# Nanobody substitutions against a Bacteroides OST-HTH/LOTUS domain protein

The target is an OST-HTH/LOTUS domain-containing protein from Bacteroides, and the sequence used may be just one domain of it. The site is mostly helical, with contributions from loops and strands, and mixes charged and hydrophobic residues.

Target sequence: MNEKPKIKVKLEGGESPDSILSKEAHIFDEAFAFYEKESVTLAELGFILKKIHPRYKPRRYGCKTLRAVYEKLDKYEIMEEASGAAVRRKHCDEVDKLPVADE

Starting nanobody (VHH): QVQLQESGGGLVQAGGSLRLSCAASGYTGTFVRSGWYRQAPGKEREFVAAIISSGVTNYADSVKGRFTISRDNAKNTVYLQMNSLKPEDTAVYYCAALRSYSYKPDYWGQGTQVTVSS

In silico complex, binder last:
């Protein structure tokens, strides 16, 4: 018996969870940047997010967990480490380079 | 291009206070993180304080309770208020800012000397 595909949840009113995440991604960038290290555990990110944005909710972005939120952010990847799942920035120099940033 | 300029360093007696400023030019957005680092003679550069775009701050243990970082977005300037200064605080202080999603600062100032005499 084959597993059925999951049904995606969308917000009515023309704004998708992915669109909202794109507009609000900076809060997750702030959380990552707080620690000044290459790899930050999901536990560390959750801790600082509650300090910065105590009312954030993964479900606003169509996600049940913080892990799922970072999985949707293309600039990050999740690594399994001895201390637990961690987030690091993808090694992609093109993303950091903004060739037309003077407008 | 982005430039950071520190000011406010100088000579002060132990127990005194100084306020450092870091003015940014060439960038109209908000840095993801702005911070202060210091380097004493013969030592490696060390973290002092940072403020992220939401306003949350972080401090090295050696300066907690004595130093305060703050930001004025209208002036595009970050401050470090240094109280109860000790001779061990003597160093060149550098302003640094992170614009991208990396973990290392993108921009550094030239540094300002702070000297605390006994």
């Amino acid at each position: 018996m084959n597993e059925k595909p999951k049904i995606k949840v969308k917000l009515e009113g023309g704004e998708s969870p992915d669109s909202i995440l794109s507009k609000e991604a900076h809060i997750f960038d702030e959380a990552f940047a707080f620690y000044e290290k290459e790899s930050v555990t999901l536990a560390e990110l959750g801790f600082i997010l509650k300090k910065i944005h105590p009312r954030y909710k993964p479900r606003r972005y169509g996600c049940k967990t913080l892990r799922a939120v970072y999985e949707k952010l293309d600039k990050y990847e999740i690594m399994e480490e001895a201390s637990g799942a961690a987030v690091r920035r993808k090694h992609c120099d093109e993303v950091d380079k903004l060739p037309v940033a003077d407008e | 291009q982005v430039q950071l300029q520190e000011s406010g360093g100088g000579l002060v007696q132990a127990g005194g206070s100084l306020r450092l400023s870091c003015a940014a030019s060439g960038y109209t957005g908000t840095f993801v993180r702005s911070g202060w680092y210091r380097q004493a003679p013969g030592k490696e550069r060390e973290f002092v304080a940072a403020i992220i775009s939401s306003g949350v701050t972080n401090y090295a243990d050696s300066v907690k309770g004595r130093f305060t970082i703050s930001r004025d977005n209208a002036k595009n300037t970050v401050y470090l208020q240094m109280n109860s200064l000790k001779p061990e605080d003597t160093a060149v202080y550098y302003c640094a800012a992170l614009r991208s999603y990396s973990y290392k600062p993108d921009y550094w100032g030239q540094g300002t000397q702070v000297t605390v005499s006994s």

All structures and binding effects here are computed predictions, and none is measured. Numbering is sequential along each chain and follows no antibody scheme. Substitutions are always in the binder, and each variant is made from and compared with the baseline, the best design so far.

## CDR2 and CDR3 near target E30 and R89

Variant 1 combines S53R in CDR2 with Y101G in CDR3. The starting design has no reliable pose, so neither old residue has assignable contacts. Note on the pair: it improves predicted affinity and becomes the baseline. A pose emerges, with binder R53 against target E30 and binder G101 grazing target R89. Arginine may suit the acidic helix, and glycine may relieve crowding, but the two effects are not separated here.

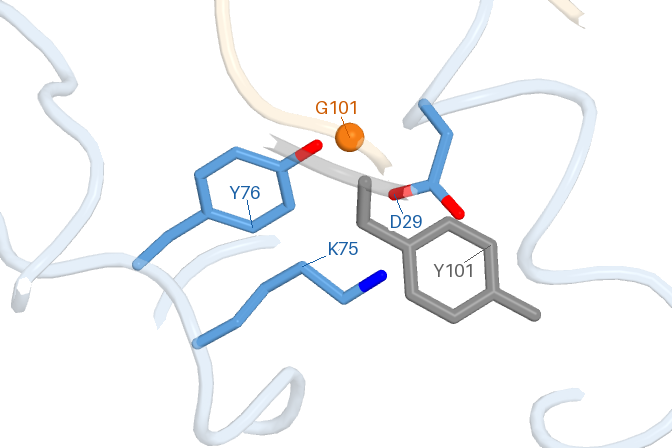
Y101G near target D29, K75 and Y76, with the old side chain in gray, the new residue in orange and the target in blue. Only one of the repeated predictions is pictured each time, with dashes for its possible hydrogen bonds; the text goes by what most predictions agree on, which may be fewer bonds.

Variant 2 carries I52S and S54E in CDR2 and L98I in CDR3. Binder I52 rests on target E30, F34 and I52, binder S54 has a backbone hydrogen bond to target E30, and binder L98 brushes target A33. Evaluated together, the substitutions hurt predicted binding badly, and no credible pose remains. Plausibly, serine gives up hydrophobic packing while glutamate brings a like charge close to E30.

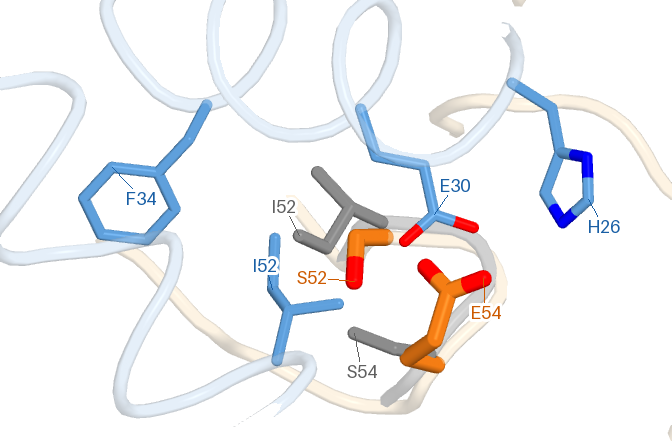
I52S and S54E laid onto the earlier pose, beside target H26, E30, F34 and I52.

Variant 3 makes R53Y and G101V, replacing the arginine that lies against target E30 and the glycine at the edge of target R89. The computed result is a loss relative to the baseline. In a shifted pose, binder Y53 contacts E30 and adds a backbone hydrogen bond to it, while binder V101 meets target D29 and has a backbone hydrogen bond to R89. These added contacts do not explain the loss.

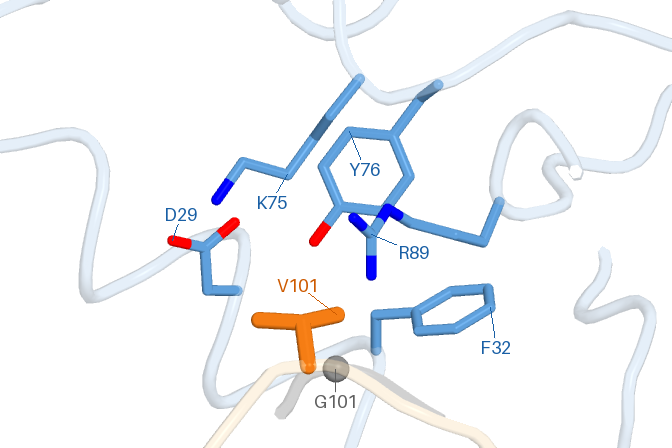
G101V in the new pose, among target D29, F32, K75, Y76 and R89.

## Around target A33 to E38 and the neighboring CDR3

Variant 4 pairs R33Y in CDR1 with G101L. Binder R33 hydrogen-bonds to the backbone of target A33 and lies against target E36, forming a salt bridge, while G101 only skims target R89. Note on this pair: it greatly weakens predicted affinity. The binder can no longer be placed with confidence. Tyrosine cannot form the salt bridge, a likely cost, though bulk at position 101 may also contribute.

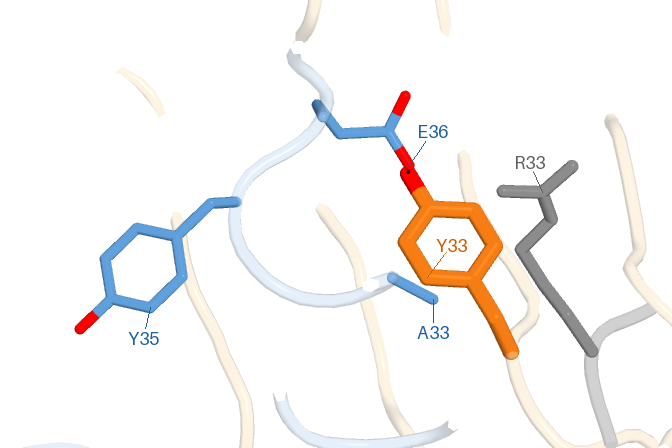
R33Y beside target A33, Y35 and E36.

Variant 5 restores two starting residues, through R53S and G101Y, and adds K104R in CDR3. Binder R53 contacts target E30, G101 lightly touches target R89, and binder K104 has no steady partner. On evaluation, the set hurts modelled binding, and the pose is again undefined. Every variant that enlarges G101 has fared worse, suggesting a need for space or flexibility there, although each carries other substitutions.

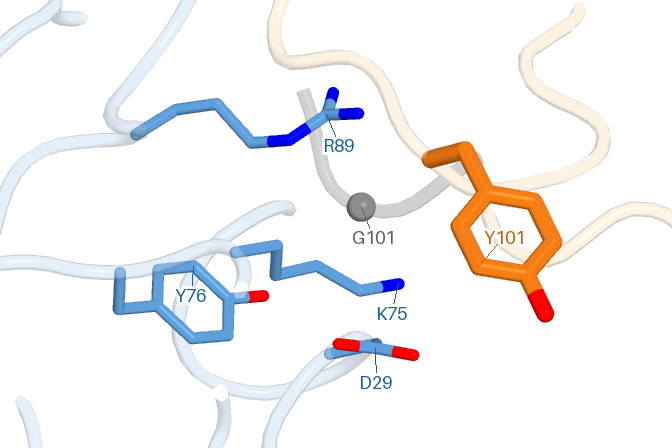
G101Y laid onto the earlier pose, near target D29, K75, Y76 and R89.

Variant 6 introduces N58M in CDR2 with L98D and Y103M in CDR3. Binder N58 sits against target F34, L98 grazes target A33, and Y103 lies along target K37 and E38. For predicted binding, the result is a large loss against the baseline, with no dependable pose. Placing a charge beside the nonpolar A33 and removing the broad tyrosine ring are both plausible causes.

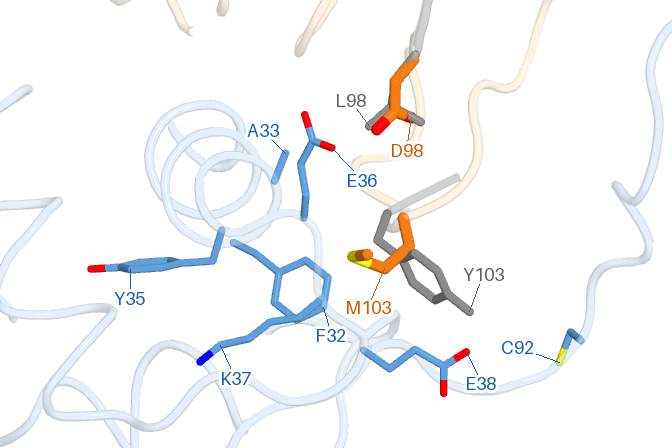
Y103M and L98D with target F32, A33, E36, K37 and E38.

Variant 7 combines R33T with S100F and P105L in CDR3. Binder R33 holds target A33 and E36, whereas binder S100 and P105 make no consistent contact. Note on these substitutions: they sharply weaken expected affinity. No trustworthy pose is found. Threonine is short and neutral, so it probably cannot stand in for arginine, and losing the proline may also reshape CDR3.

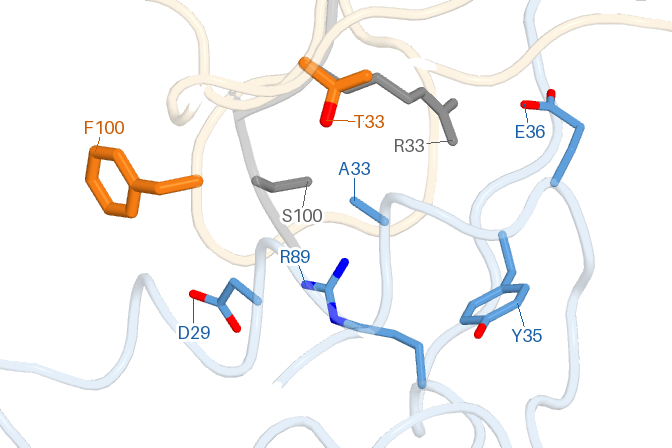
R33T and S100F laid onto the earlier pose, near target D29, A33, E36 and R89.

Variant 8 carries R33L, S54A and S100E. Binder R33 forms the salt bridge to target E36, S54 has its backbone hydrogen bond to target E30, and binder S100 lacks a steady partner. Binding is evaluated for the trio, which hurts it in the prediction and leaves the pose uncertain. Removing a positive charge and adding a negative one may be unfavorable near target D29, E30 and E36.

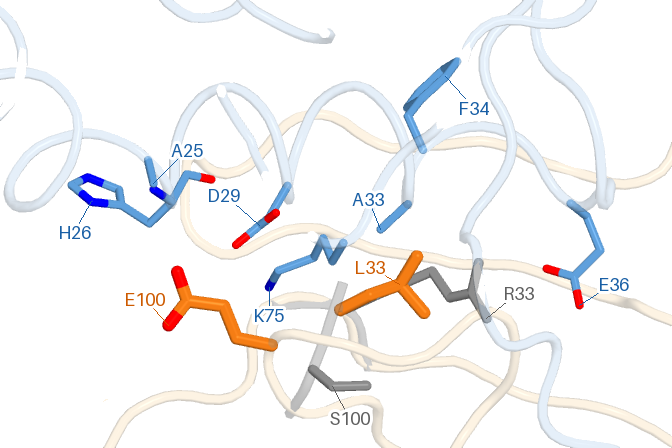
R33L and S100E laid onto the earlier pose, with target D29, A33, E36 and K75.

Variant 9 makes only N58W, where the binder's asparagine rests against target F34. The modelled result is a loss relative to the baseline, and no reliable pose survives. Although an aromatic ring might seem a good partner for phenylalanine, tryptophan is probably too large for this space.

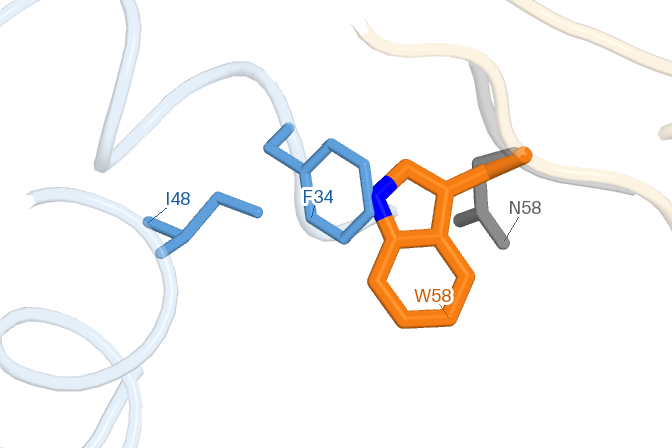
N58W laid onto the earlier pose, beside target F34 and I48.

Variant 10 makes S102N in CDR3, where the serine just reaches target R89. Note on S102N: it improves predicted affinity and is carried into the baseline. The pose shifts, and binder N102 now packs against R89. The longer polar side chain likely spans a gap that serine leaves open.

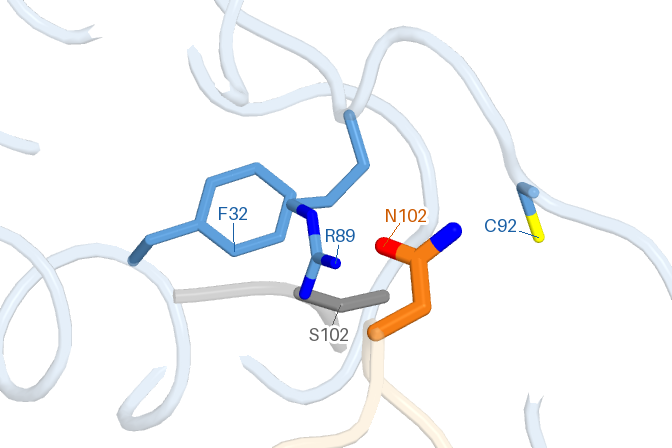
S102N with target F32, R89 and C92.

## CDR2 against target F34, K51 and I52

Variant 11 combines S54Q, L98Q and S100F. Binder S54 now has two kinds of hydrogen bond to target E30, backbone and side chain. Binder L98 brushes target A33, and S100 brushes target R89 and E103. Evaluated as a set, the substitutions hurt computed binding.

The pose moves, leaving binder Q54 in faint contact with target K51 and I52, and binder Q98 and F100 without steady partners. Binder F47 gains target E36, N58 bonds to the backbone of target F34, and V56 slides from target I52 to I48. Binder R33 loses its bond to target A33, and R53 its packing on target E30. The new contacts apparently do not repay those lost along this helix.

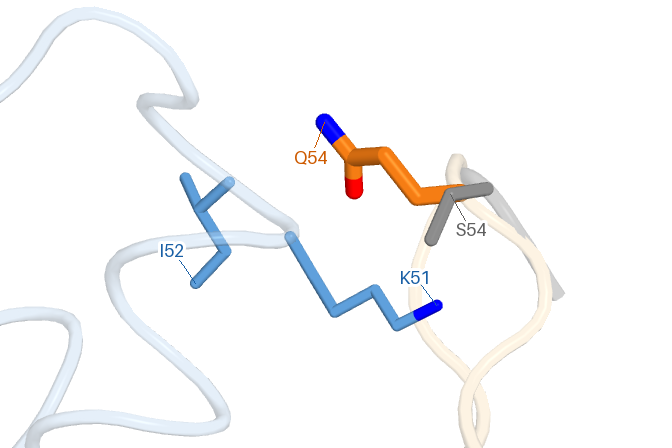
S54Q in the new pose, near target K51 and I52.

Variant 12 makes I52Y and V56Y in CDR2, together with L98I. Binder I52 contacts target F34 and I52, V56 contacts target F34, K51 and I52, and L98 grazes target A33. The predicted result is a gain in binding, and all three substitutions enter the baseline.

In the shifted pose, binder Y52 spans target E30 and F34, Y56 rests on target I52, and I98 packs against target A33. Binder V32 gains target D29, and R53 trades packing on target E30 for a backbone hydrogen bond to it and contact with target H26. Binder N102 loses its packing on target R89. The rings and the branched isoleucine may fit the helices more closely, but none is tested alone. L98I also appears in variant 2, so the loss there more likely stems from its companions.

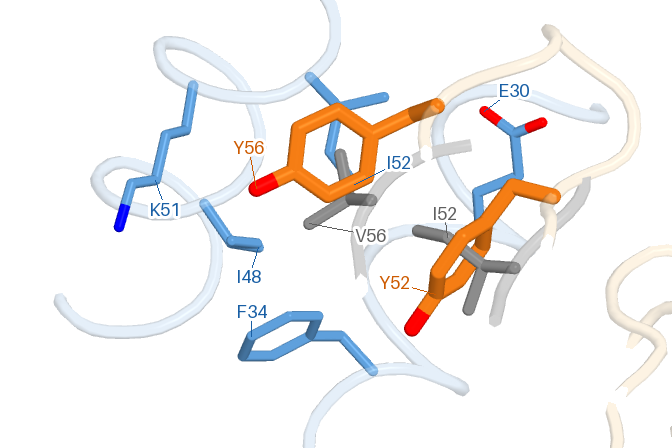
V56Y and I52Y with target E30, F34, I48, K51 and I52.

## CDR1 and CDR2 along target H26 to E36

Variant 13 pairs R33F with N58T. Binder R33 retains its bonds to target A33 and E36, while N58 now only skims target F34. Note on the pair: it greatly weakens modelled affinity, and the binder has no convincing placement. Phenylalanine offers neither charge nor a side-chain hydrogen bond, which makes R33F the likelier cause, though it is not isolated.

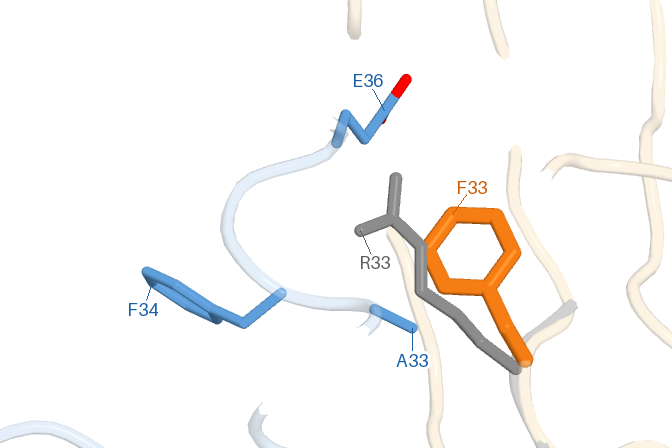
R33F laid onto the earlier pose, beside target A33, F34 and E36.

Variant 14 makes R53L, where the arginine lies against target H26 and has a backbone hydrogen bond to target E30. On evaluation, the substitution neither helps nor hurts predicted binding appreciably, and the baseline keeps R53. Leucine preserves both contacts, suggesting that this pose does not need a positive charge here.

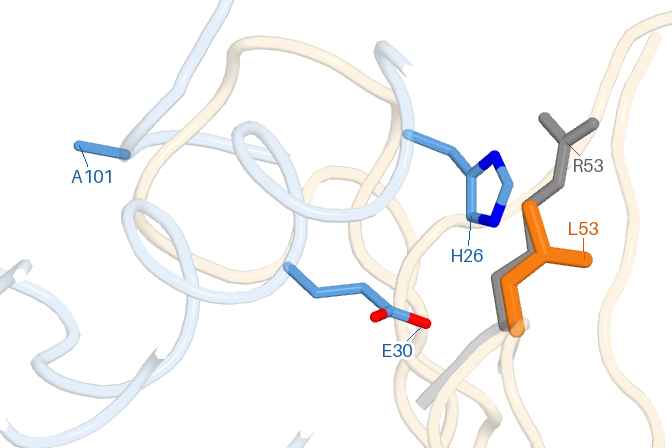
R53L with target H26, E30 and A101.

Variant 15 carries R33M, N58H and Y103F. Binder R33 engages target A33 and E36, N58 lightly touches target F34, and Y103 lies across target F32, E36, K37 and E38. The computed result is a large loss relative to the baseline, without a credible pose. Methionine keeps much of arginine's length but not its charge, again pointing to the polar contacts. The new histidine and the missing tyrosine hydroxyl may matter too.

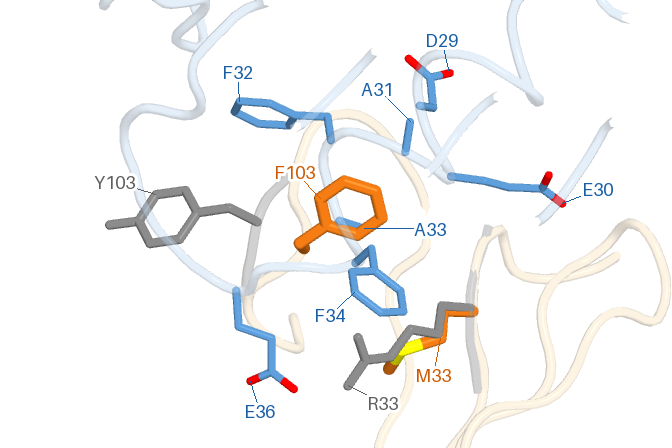
Y103F and R33M laid onto the earlier pose, near target F32, A33, F34 and E36.

Variant 16 makes Y27K and V32F, both in CDR1. Binder Y27 has no consistent target contact, and V32 fits against target D29 and E30. Note on these two: they severely weaken predicted affinity. The pose becomes unreliable. Phenylalanine may crowd the helix, or replacing Y27 may disturb the loop's own shape.

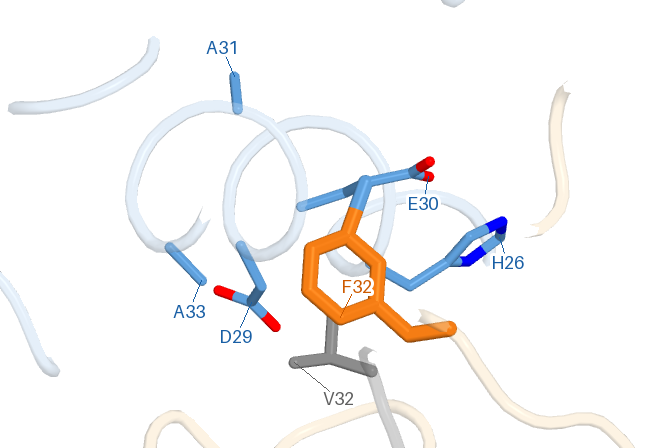
V32F among target H26, D29, E30, A31 and A33.

Variant 17 makes R53S alone, replacing the residue that contacts target H26 and has a backbone hydrogen bond to target E30. Predicted binding comes out about the same, and R53 stays. Serine loses H26 but keeps the backbone bond and adds another hydrogen bond to E30, which may compensate. This tolerance hints that Y101G matters more in variant 1, though the pose has since changed.

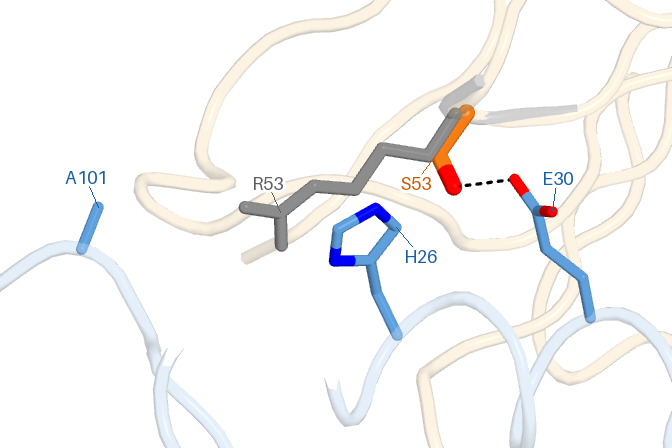
R53S with target H26, E30 and A101.

Variant 18 combines G29P in CDR1 with S54E and Y56R. Binder G29 has no steady partner, S54 hydrogen-bonds to target E30, and Y56 covers target I52. For expected binding, the result is a large loss against the baseline, and no dependable pose remains. Glutamate may repel E30, arginine is a poor match for a hydrophobic partner, and proline may strain CDR1.

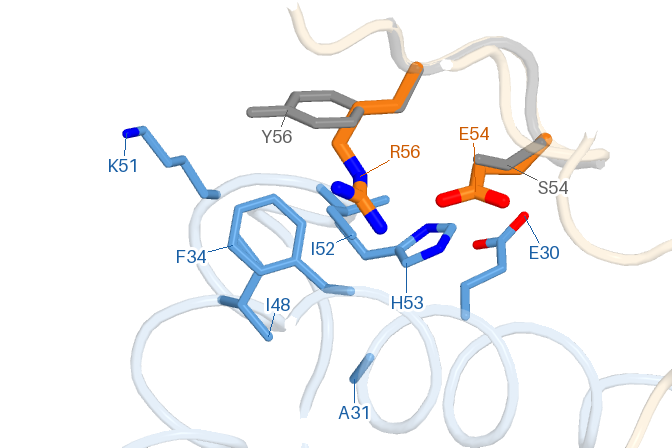
Y56R and S54E laid onto the earlier pose, near target E30, F34, K51 and I52.

## The interface as a whole

The best design is variant 12, which differs from the start by I52Y, S53R, V56Y, L98I, Y101G and S102N. Its predicted binding is far better than the starting design's, and its interface is modelled with moderate confidence.

Final sequence: QVQLQESGGGLVQAGGSLRLSCAASGYTGTFVRSGWYRQAPGKEREFVAAIYRSGYTNYADSVKGRFTISRDNAKNTVYLQMNSLKPEDTAVYYCAAIRSGNYKPDYWGQGTQVTVSS

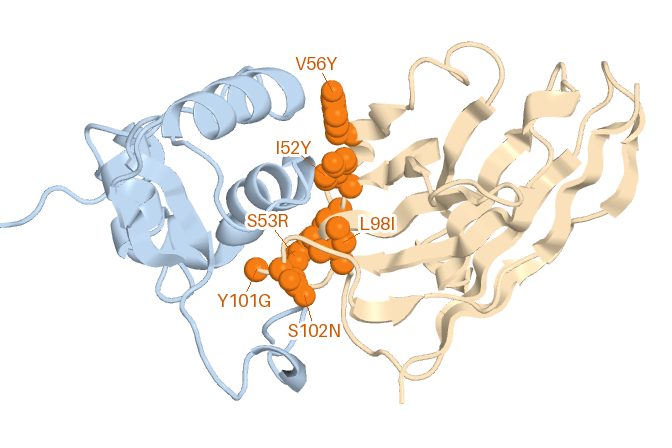
The final complex, with the target in pale blue, the binder in pale orange and side chains that differ from the start as orange spheres.

The predictions favor a binder that offers polar partners to the target's acidic residues. Binder R33 forms a salt bridge with target E36 and bonds to the backbone of target A33. Every variant replacing it fares worse, though always alongside other substitutions. Framework Y37 also hydrogen-bonds to target E36, while two small serines serve elsewhere: S54 bonds to target E30, and S100 to target D29 and K75.

For packing, the predictions favor aromatic rings over broad surfaces: binder Y52 on target E30 and F34, Y56 on target I52, and Y103 on target F32 and E36 to E38. Compact branched residues fit close to the helix, with binder V32 on target D29 and E30, and I98 on target A33. Binder position 53 accepts arginine, leucine or serine about equally. Glycine appears preferable at 101, and asparagine helps at 102 when introduced, although its packing does not persist.

The predictions disfavor tryptophan at binder position 58. With less certainty, because the substitutions come in groups, they also argue against removing R33, adding bulk at 32 or 101, placing glutamate at 54, and putting a polar or charged side chain at 98.